The target was a YecA family protein from Ramlibacter albus.

Target sequence: MEQEMLSTVDGYRAMVFFIEHLFEMTRSDDLAGILGGLQVAADGRPMDPAAWTDWLDAVSRARLNSHSDEL

Starting nanobody (VHH), numbered sequentially along the chain: EVQLVESGGGLVRAGGSLRLSCAASLRLDDSGIFNVGWFRQDPGKEREFVAAIILIGGYTSYPDSVKGRFTISKDNARNAVYLQMNNLKPEDTAVYYCAVGRGFVLVEEEYDYWGQGTQVTVSS

Co-folded model of the target and the binder:
């Protein structure tokens, strides 16, 4: 059985889309400001390199907490 | 349904200026998470991103090839978005399209509505 995988770049984009959804539901000014700092440039990369670094740290944390696979 | 109409294209000499406008049938305000983009395309080539404005927050984005020469802006009274193009170069010659999409992801695939385009020709 083949696992579905996202690249770290596609994962970042998915995170942005998820936060956009939360903004539409709440209209929170804080979420709008957060989204401004998370923008994805036309080339598909995060516009702010610091946001990219923070994202990779979060991905690493999520991978370390995976306990569904002993293989 | 969103209808977009570009105008302001034409023939101009290198070093000159043009202002393109994009008029929309949809109300373009910050009540949604709309962004308006400008793209350009030479015949036989891929479409190139030129500018975008995210209407909530007013964030703007430009590639290095036009940064400092092009400015995107919004006119709420006319429900229009403008692209001011200064210091034009022959390589800026293209058909220019405005597009409307949602959100903070500026890749071409996120733009759902496109205008028919306006020709800009920059002669040397």
């Amino acid at each position: 059985m083949e696992q579905e995988m996202l690249s770290t770049v596609d994962g970042y984009r998915a995170m942005v889309f998820f936060i956009e959804h939360l903004f539409e539901m709440t209209r929170s000014d804080d979420l709008a400001g957060i989204l401004g700092g998370l923008q994805v440039a036309a080339d598909g990369r995060p516009m702010d390199p610091a946001a990219w670094t923070d994202w990779l740290d979060a991905v690493s944390r999520a991978r370390l907490n995976s306990h569904s696979d002993e293989l | 349904e969103v209808q977009l109409v570009e105008s302001g294209g034409g023939l101009v000499r290198a070093g000159g200026s043009l202002r393109l406008s994009c008029a929309a049938s949809l109300r373009l305000d910050d009540s949604g998470i709309f962004n308006v983009g400008w793209f350009r395309q030479d015949p036989g080539k891929e479409r190139e991103f030129v500018a975008a404005i995210i209407l909530i927050g007013g964030y703007t984005s430009y590639p290095d090839s036009v940064k400092g020469r092009f400015t995107i802006s919004k006119d709420n009274a006319r429900n229009a978005v403008y692209l001011q193009m200064n210091n034009l170069k022959p390589e800026d010659t293209a058909v220019y399209y405005c597009a409307v999409g949602r959100g903070f992801v500026l890749v071409e695939e996120e733009y759902d509505y496109w205008g028919q385009g306006t020709q800009v020709t920059v002669s040397s």

All structures and binding effects described here were computed rather than measured.

## Trial 1: I33R

I33R placed an arginine in CDR1 of the binder, where the isoleucine had rested against target residues E20, F23 and E24. Predicted affinity was lower, and the starting design remained the incumbent. R33 kept the F23 contact and formed a salt bridge with E20, but the bridge between binder R102 and target E24 disappeared. The new charge pair apparently did not repay that loss and the reduced packing.

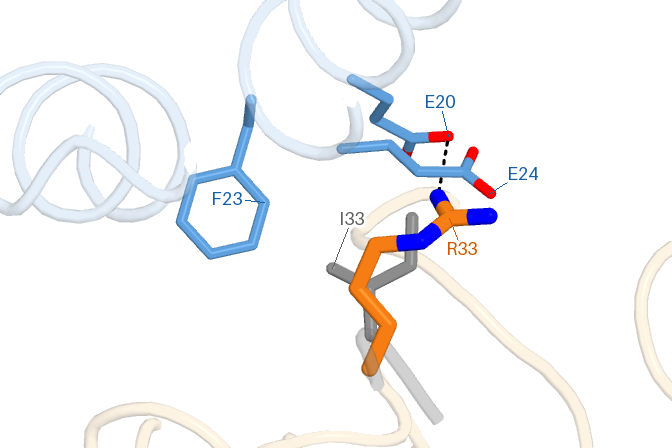
I33R beside target E20, F23 and E24, with the old side chain in gray, the new one in orange and target residues in blue. Here and below, any dashes link polar atoms that lie close in one sampled model; the description keeps to bonds found in a majority of the models.

## Trial 2: V107T

In CDR3, V107T exchanged a methyl group for a hydroxyl on a side chain that lay against target A42. The calculation favored the substitution, and it was carried forward. T107 kept the same contact, so the interface offered no clear explanation, although a more polar residue of similar shape may have suited the position.

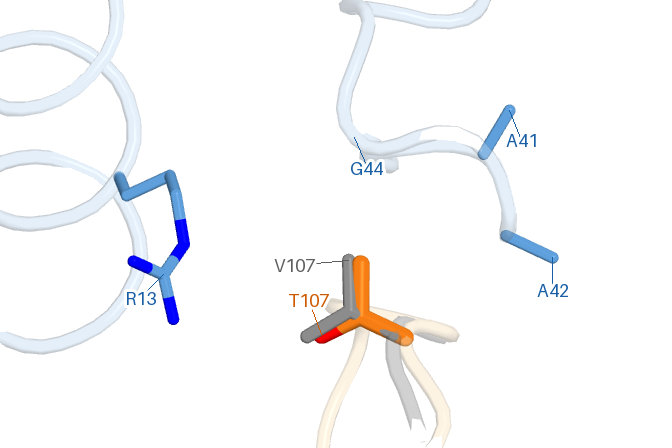
V107T with target R13, A41, A42 and G44.

## Trial 3: G103H

G103H added a side chain at a CDR3 glycine that had only grazed target E20. The predicted effect was positive, and the variant became the incumbent. H103 packed against target F17 and E20 and hydrogen-bonded to the latter. Nearby, binder L106 reached target A41 and binder T107 hydrogen-bonded to target R13, while binder V105 lost target V16. The imidazole, both aromatic and polar, probably suited a helix face presenting a phenyl ring beside a carboxylate.

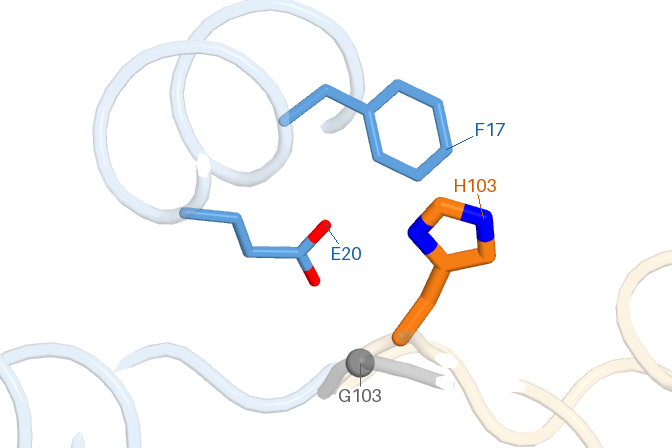
G103H with target F17 and E20.

## Trial 4: Y59N

Y59N replaced a CDR2 tyrosine that lay over G36 in a target helix. The substitution was predicted to be strongly deleterious and was discarded. N59 hydrogen-bonded to the G36 backbone, and binder F34 and V105 gained target F23 and V16, respectively. However, binder S31 lost its bond to target R27, and binder I33 lost target E20 and F23. A broad ring may have covered the glycine better than a small amide, while also helping to keep CDR1 seated.

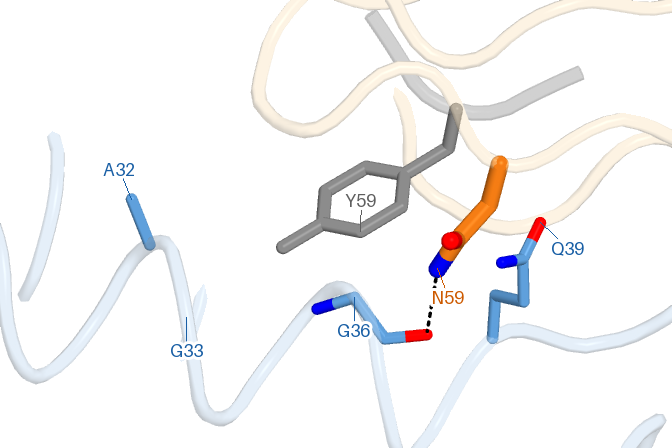
Y59N near target A32, G33, G36 and Q39.

## Trial 5: S61Y

S61Y enlarged a CDR2 serine that made only marginal contact with target M47. Predicted affinity was much lower, so serine stayed. The variant could not be placed reliably on the target, leaving crowding by the ring as a plausible but unconfirmed cause.

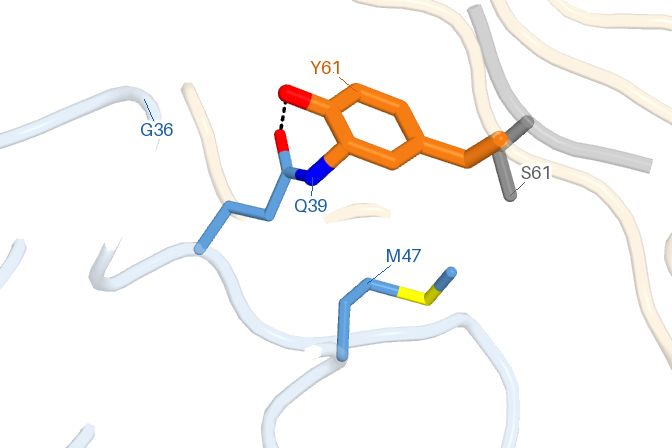
S61Y with target G36, Q39 and M47.

## Trial 6: F104L

F104L removed an aromatic ring from CDR3. The phenylalanine had packed against target E20, L35, G36 and Q39, while its backbone hydrogen-bonded to E20 and the main chain of target V40. The calculation strongly disfavored leucine, and the incumbent stood. No dependable binding geometry emerged, but the contacts of F104 suggested that an anchor had been weakened.

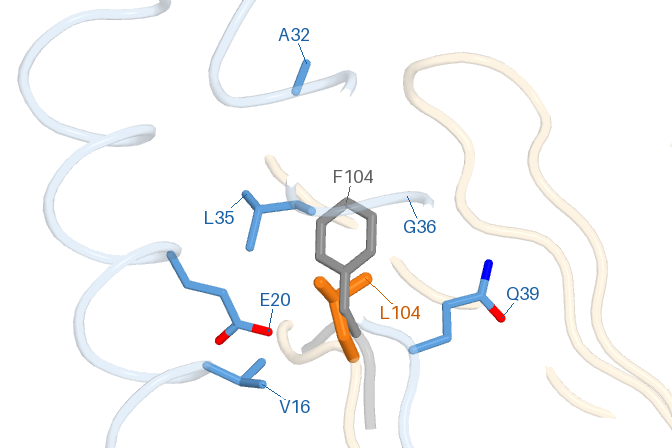
F104L among target V16, E20, A32, L35, G36 and Q39.

## Trial 7: G32Q, V105I and L106Y

This trial combined G32Q in CDR1 with V105I and L106Y in CDR3. G32 had brushed target R27, and V105 had contacted target F17 and V40. L106 had lain against target A41 and A42, with a main-chain hydrogen bond to V40. Predicted affinity was higher, and all three substitutions entered the incumbent.

Q32 remained peripheral, whereas I105 added target V16. Y106 kept the leucine's contacts, packed against target Q39 and M47, and hydrogen-bonded to Q39. Binder Y59 gained contact with Q39 as binder I54 lost it, and the bond from binder T107 to target R13 disappeared. Fuller coverage by the larger CDR3 side chains was the likely benefit, though no substitution could be credited individually.

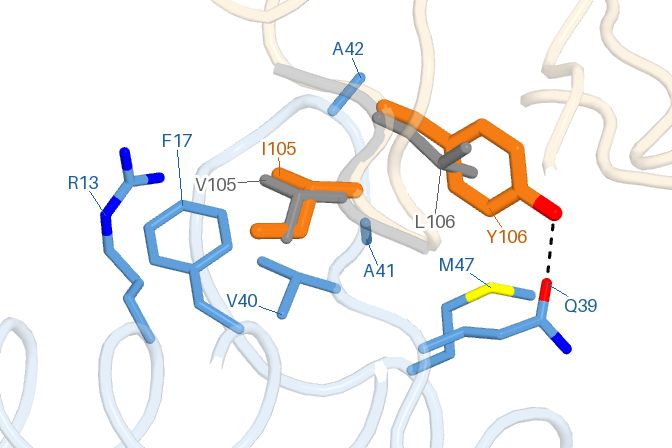
L106Y and V105I with target R13, F17, Q39, V40, A41, A42 and M47.

## Trial 8: R102I

R102I put a branched hydrophobic residue in place of a CDR3 arginine, which by this stage only skimmed target E20. The predicted effect was strongly negative, and arginine was retained. The variant yielded no trustworthy complex, and the sparse contacts of R102 did not explain the result. Its charge may have complemented the acidic target helix, or isoleucine may have distorted the binder loop.

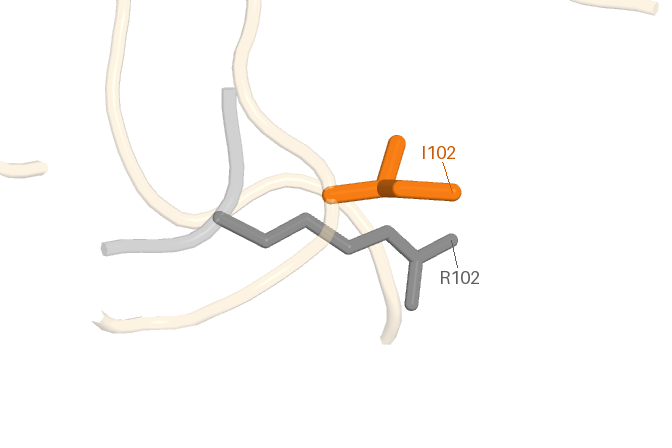
R102I laid onto the earlier design's pose, with no target residue close enough to be drawn.

## Trial 9: D30I, F104S and Y106F

D30I, F104S and Y106F were made together. The backbone of D30 in CDR1 had bonded to target R27, F104 had sat among target E20, L35, G36 and Q39, and Y106 had hydrogen-bonded to Q39 while covering the adjoining loop. The combination was expected to hurt binding severely and was dropped. Its placement on the target was uncertain. Loss of the F104 ring was a reasonable suspect given trial 6, but the effects could not be separated.

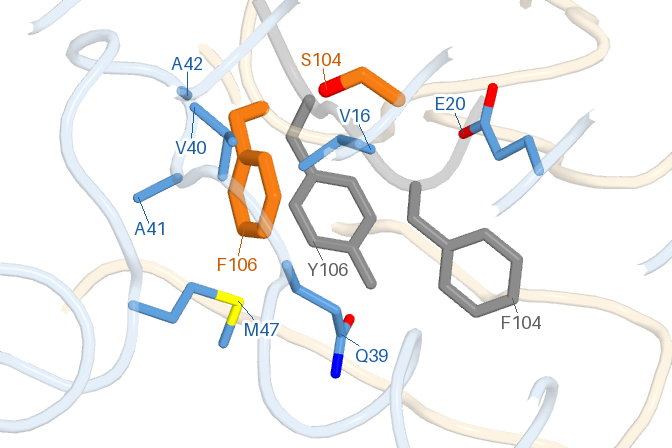
Y106F and F104S laid onto the earlier design's pose, with target V16, E20, Q39, V40, A41, A42 and M47.

## Trial 10: D30S

D30S removed the charge from the CDR1 residue whose backbone bonded to target R27. It was predicted to be neutral, and the incumbent kept aspartate. S30 made no persistent target contact, while binder E110 gained packing against target F17. The bond at position 30 therefore seemed dispensable.

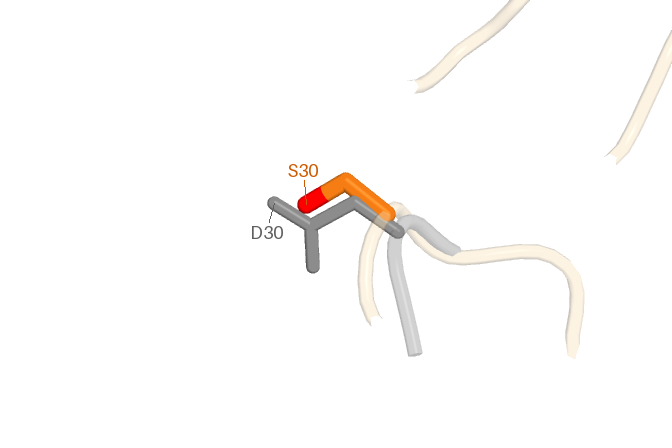
D30S, with no target residue near enough to be shown.

## Trial 11: H103G

H103G restored the original glycine, removing the side chain that contacted target F17 and hydrogen-bonded to target E20. Predicted affinity was far lower, and histidine stayed. The complex could no longer be modelled with confidence, although glycine had been tolerated in the starting design. Together with trial 3, this supported a role for the histidine in holding CDR3 against the helix.

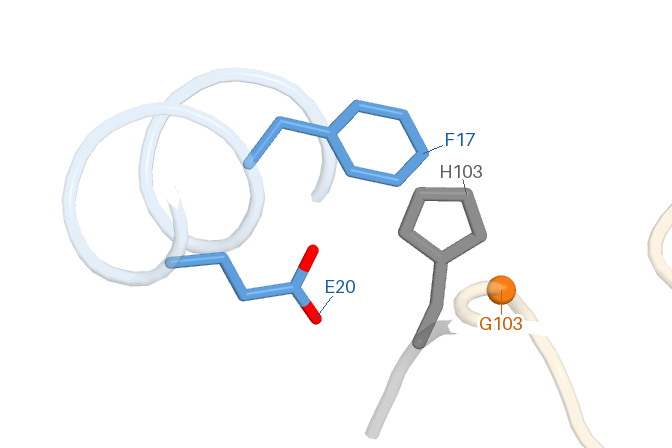
H103G with target F17 and E20.

## Trial 12: I56S, Y59R and Y106P

I56S and Y59R in CDR2 accompanied Y106P in CDR3. I56 had touched target F23, Y59 had covered target G36 and Q39, and Y106 had engaged target Q39 through A42 and M47. The set was strongly disfavored by the calculation and was not adopted. No reliable arrangement of the complex was found. Proline lacks an amide hydrogen and could have disrupted main-chain pairing with target V40, but lost packing at any of these positions might also have contributed.

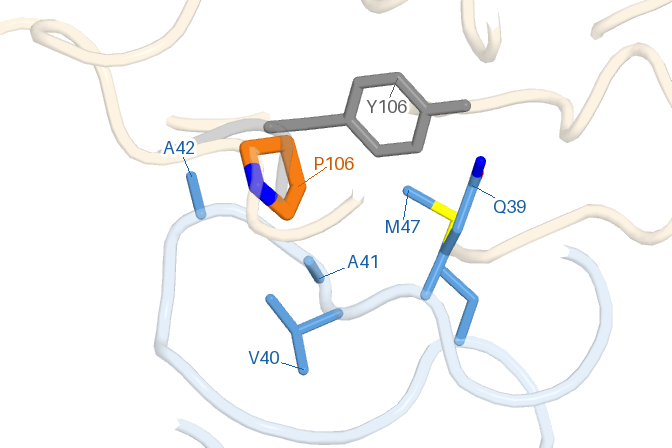
Y106P with target Q39, V40, A41, A42 and M47.

## Trial 13: I105V, Y106L and T107V

I105V, Y106L and T107V returned a stretch of CDR3 to its starting sequence. On the target, I105 had contacted V16, F17 and V40, Y106 had engaged Q39 through A42 and M47, and T107 had touched A42. The predicted effect was negative, leaving the incumbent unchanged. V105 lost V16, L106 lost Q39, and V107 made only glancing contacts, although binder I54 regained Q39. Because the main-chain bond to V40 survived, the difference probably lay in the side chains taken together.

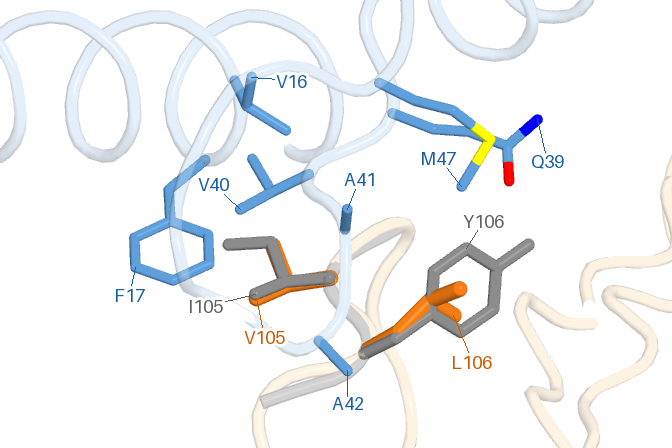
Y106L and I105V with target V16, F17, Q39, V40, A41, A42 and M47.

## Trial 14: S61D

S61D introduced a negative charge at the CDR2 serine, which now rested against target M47. Predicted affinity was essentially unchanged, and serine was kept. D61 preserved the M47 contact, suggesting that the earlier difficulty with tyrosine arose from bulk rather than a specific need for serine.

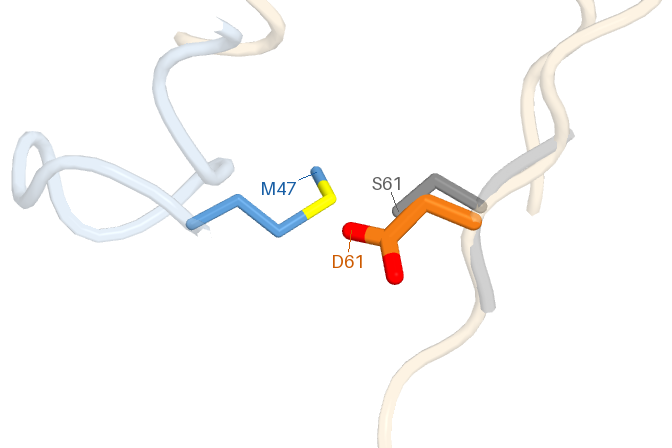
S61D beside target M47.

## Trial 15: S31Q

S31Q lengthened a CDR1 residue whose backbone hydrogen-bonded to target R27. The calculation showed no clear preference, so the incumbent stood. Q31 kept the bond, which presumably depended little on the side chain. Binder I56 gained target A32, while binder D30 and I33 lost target R27 and E24, respectively.

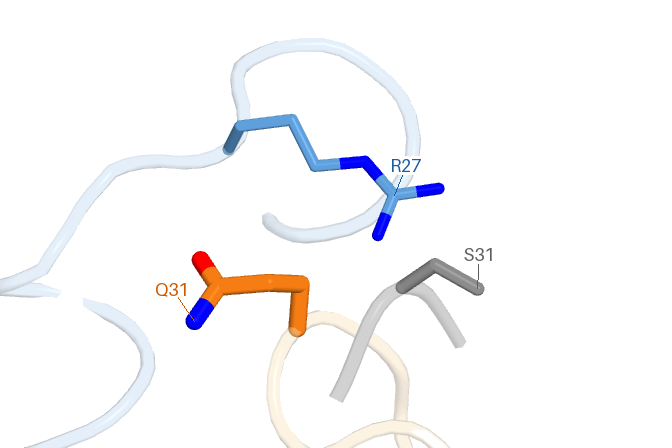
S31Q beside target R27.

## Trial 16: S31P

S31P constrained the same serine position, with its backbone bond to target R27. The substitution was predicted to be deleterious and was set aside. P31 retained the bond and packed against R27, and binder I105 reached target R13. Binder D30 lost its bond to R27, but that had carried no evident cost with S31Q, making proline's restriction of the loop the likelier cause.

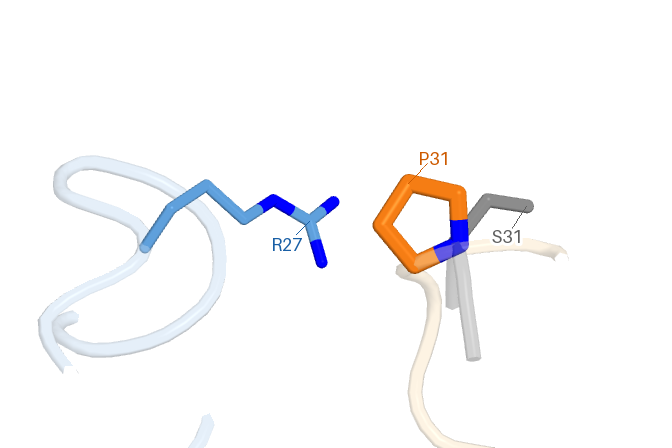
S31P beside target R27.

## Trial 17: F104L

F104L was tried again, now alongside Q32, I105 and Y106, with the phenylalanine still seated among target E20, L35, G36 and Q39. Predicted affinity was much lower, and F104 remained. This time the complex could be interpreted: L104 kept its backbone bonds to target E20 and V40 but no longer reached G36, while binder I105 gained target R13. Leucine apparently could not fill the site as the longer, flat ring did.

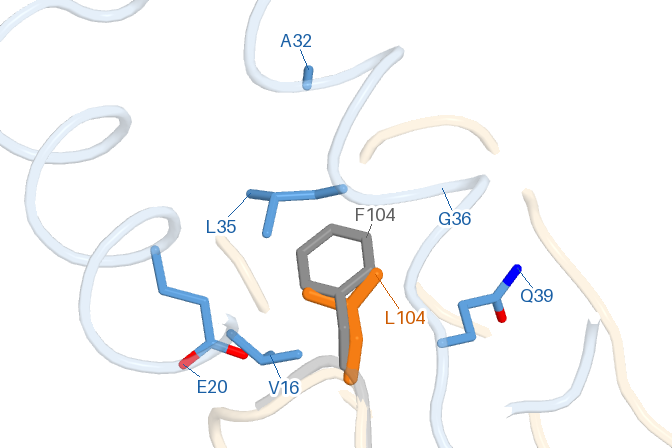
F104L among target V16, E20, A32, L35, G36 and Q39.

## The final design and the target's preferences

The best design carried G32Q, G103H, V105I, L106Y and V107T. Its predicted affinity was far higher than that of the starting nanobody, and its interface was modelled with confidence.

Final sequence: EVQLVESGGGLVRAGGSLRLSCAASLRLDDSQIFNVGWFRQDPGKEREFVAAIILIGGYTSYPDSVKGRFTISKDNARNAVYLQMNNLKPEDTAVYYCAVGRHFIYTEEEYDYWGQGTQVTVSS

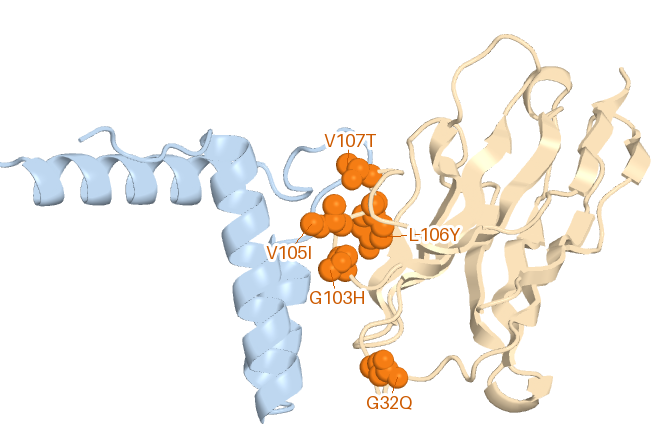
The final complex, with the target in pale blue, the binder in pale orange and side chains that differ from the start as orange spheres.

The predictions favored an interface centered on CDR3, with the backbone at binder positions 104 and 106 paired to target V40. They preferred histidine at 103 against target F17 and E20, and phenylalanine at 104 reaching target G36. Isoleucine at 105, on the hydrophobic patch of target V16, F17 and V40, was favored in combination with tyrosine at 106, which offered a ring and a hydrogen bond to the target loop around Q39. Threonine was preferred to valine at 107.

Around this core, the calculation favored keeping the binder's aromatic Y59 over target G36, and keeping R102 despite its slight direct contact. Serine at 30, glutamine at 31 and aspartate at 61 were tolerated without benefit. The changes predicted to be worth avoiding were smaller side chains at 59, 103 or 104, a bulky ring at 61, arginine at 33, isoleucine at 102 and proline at 31.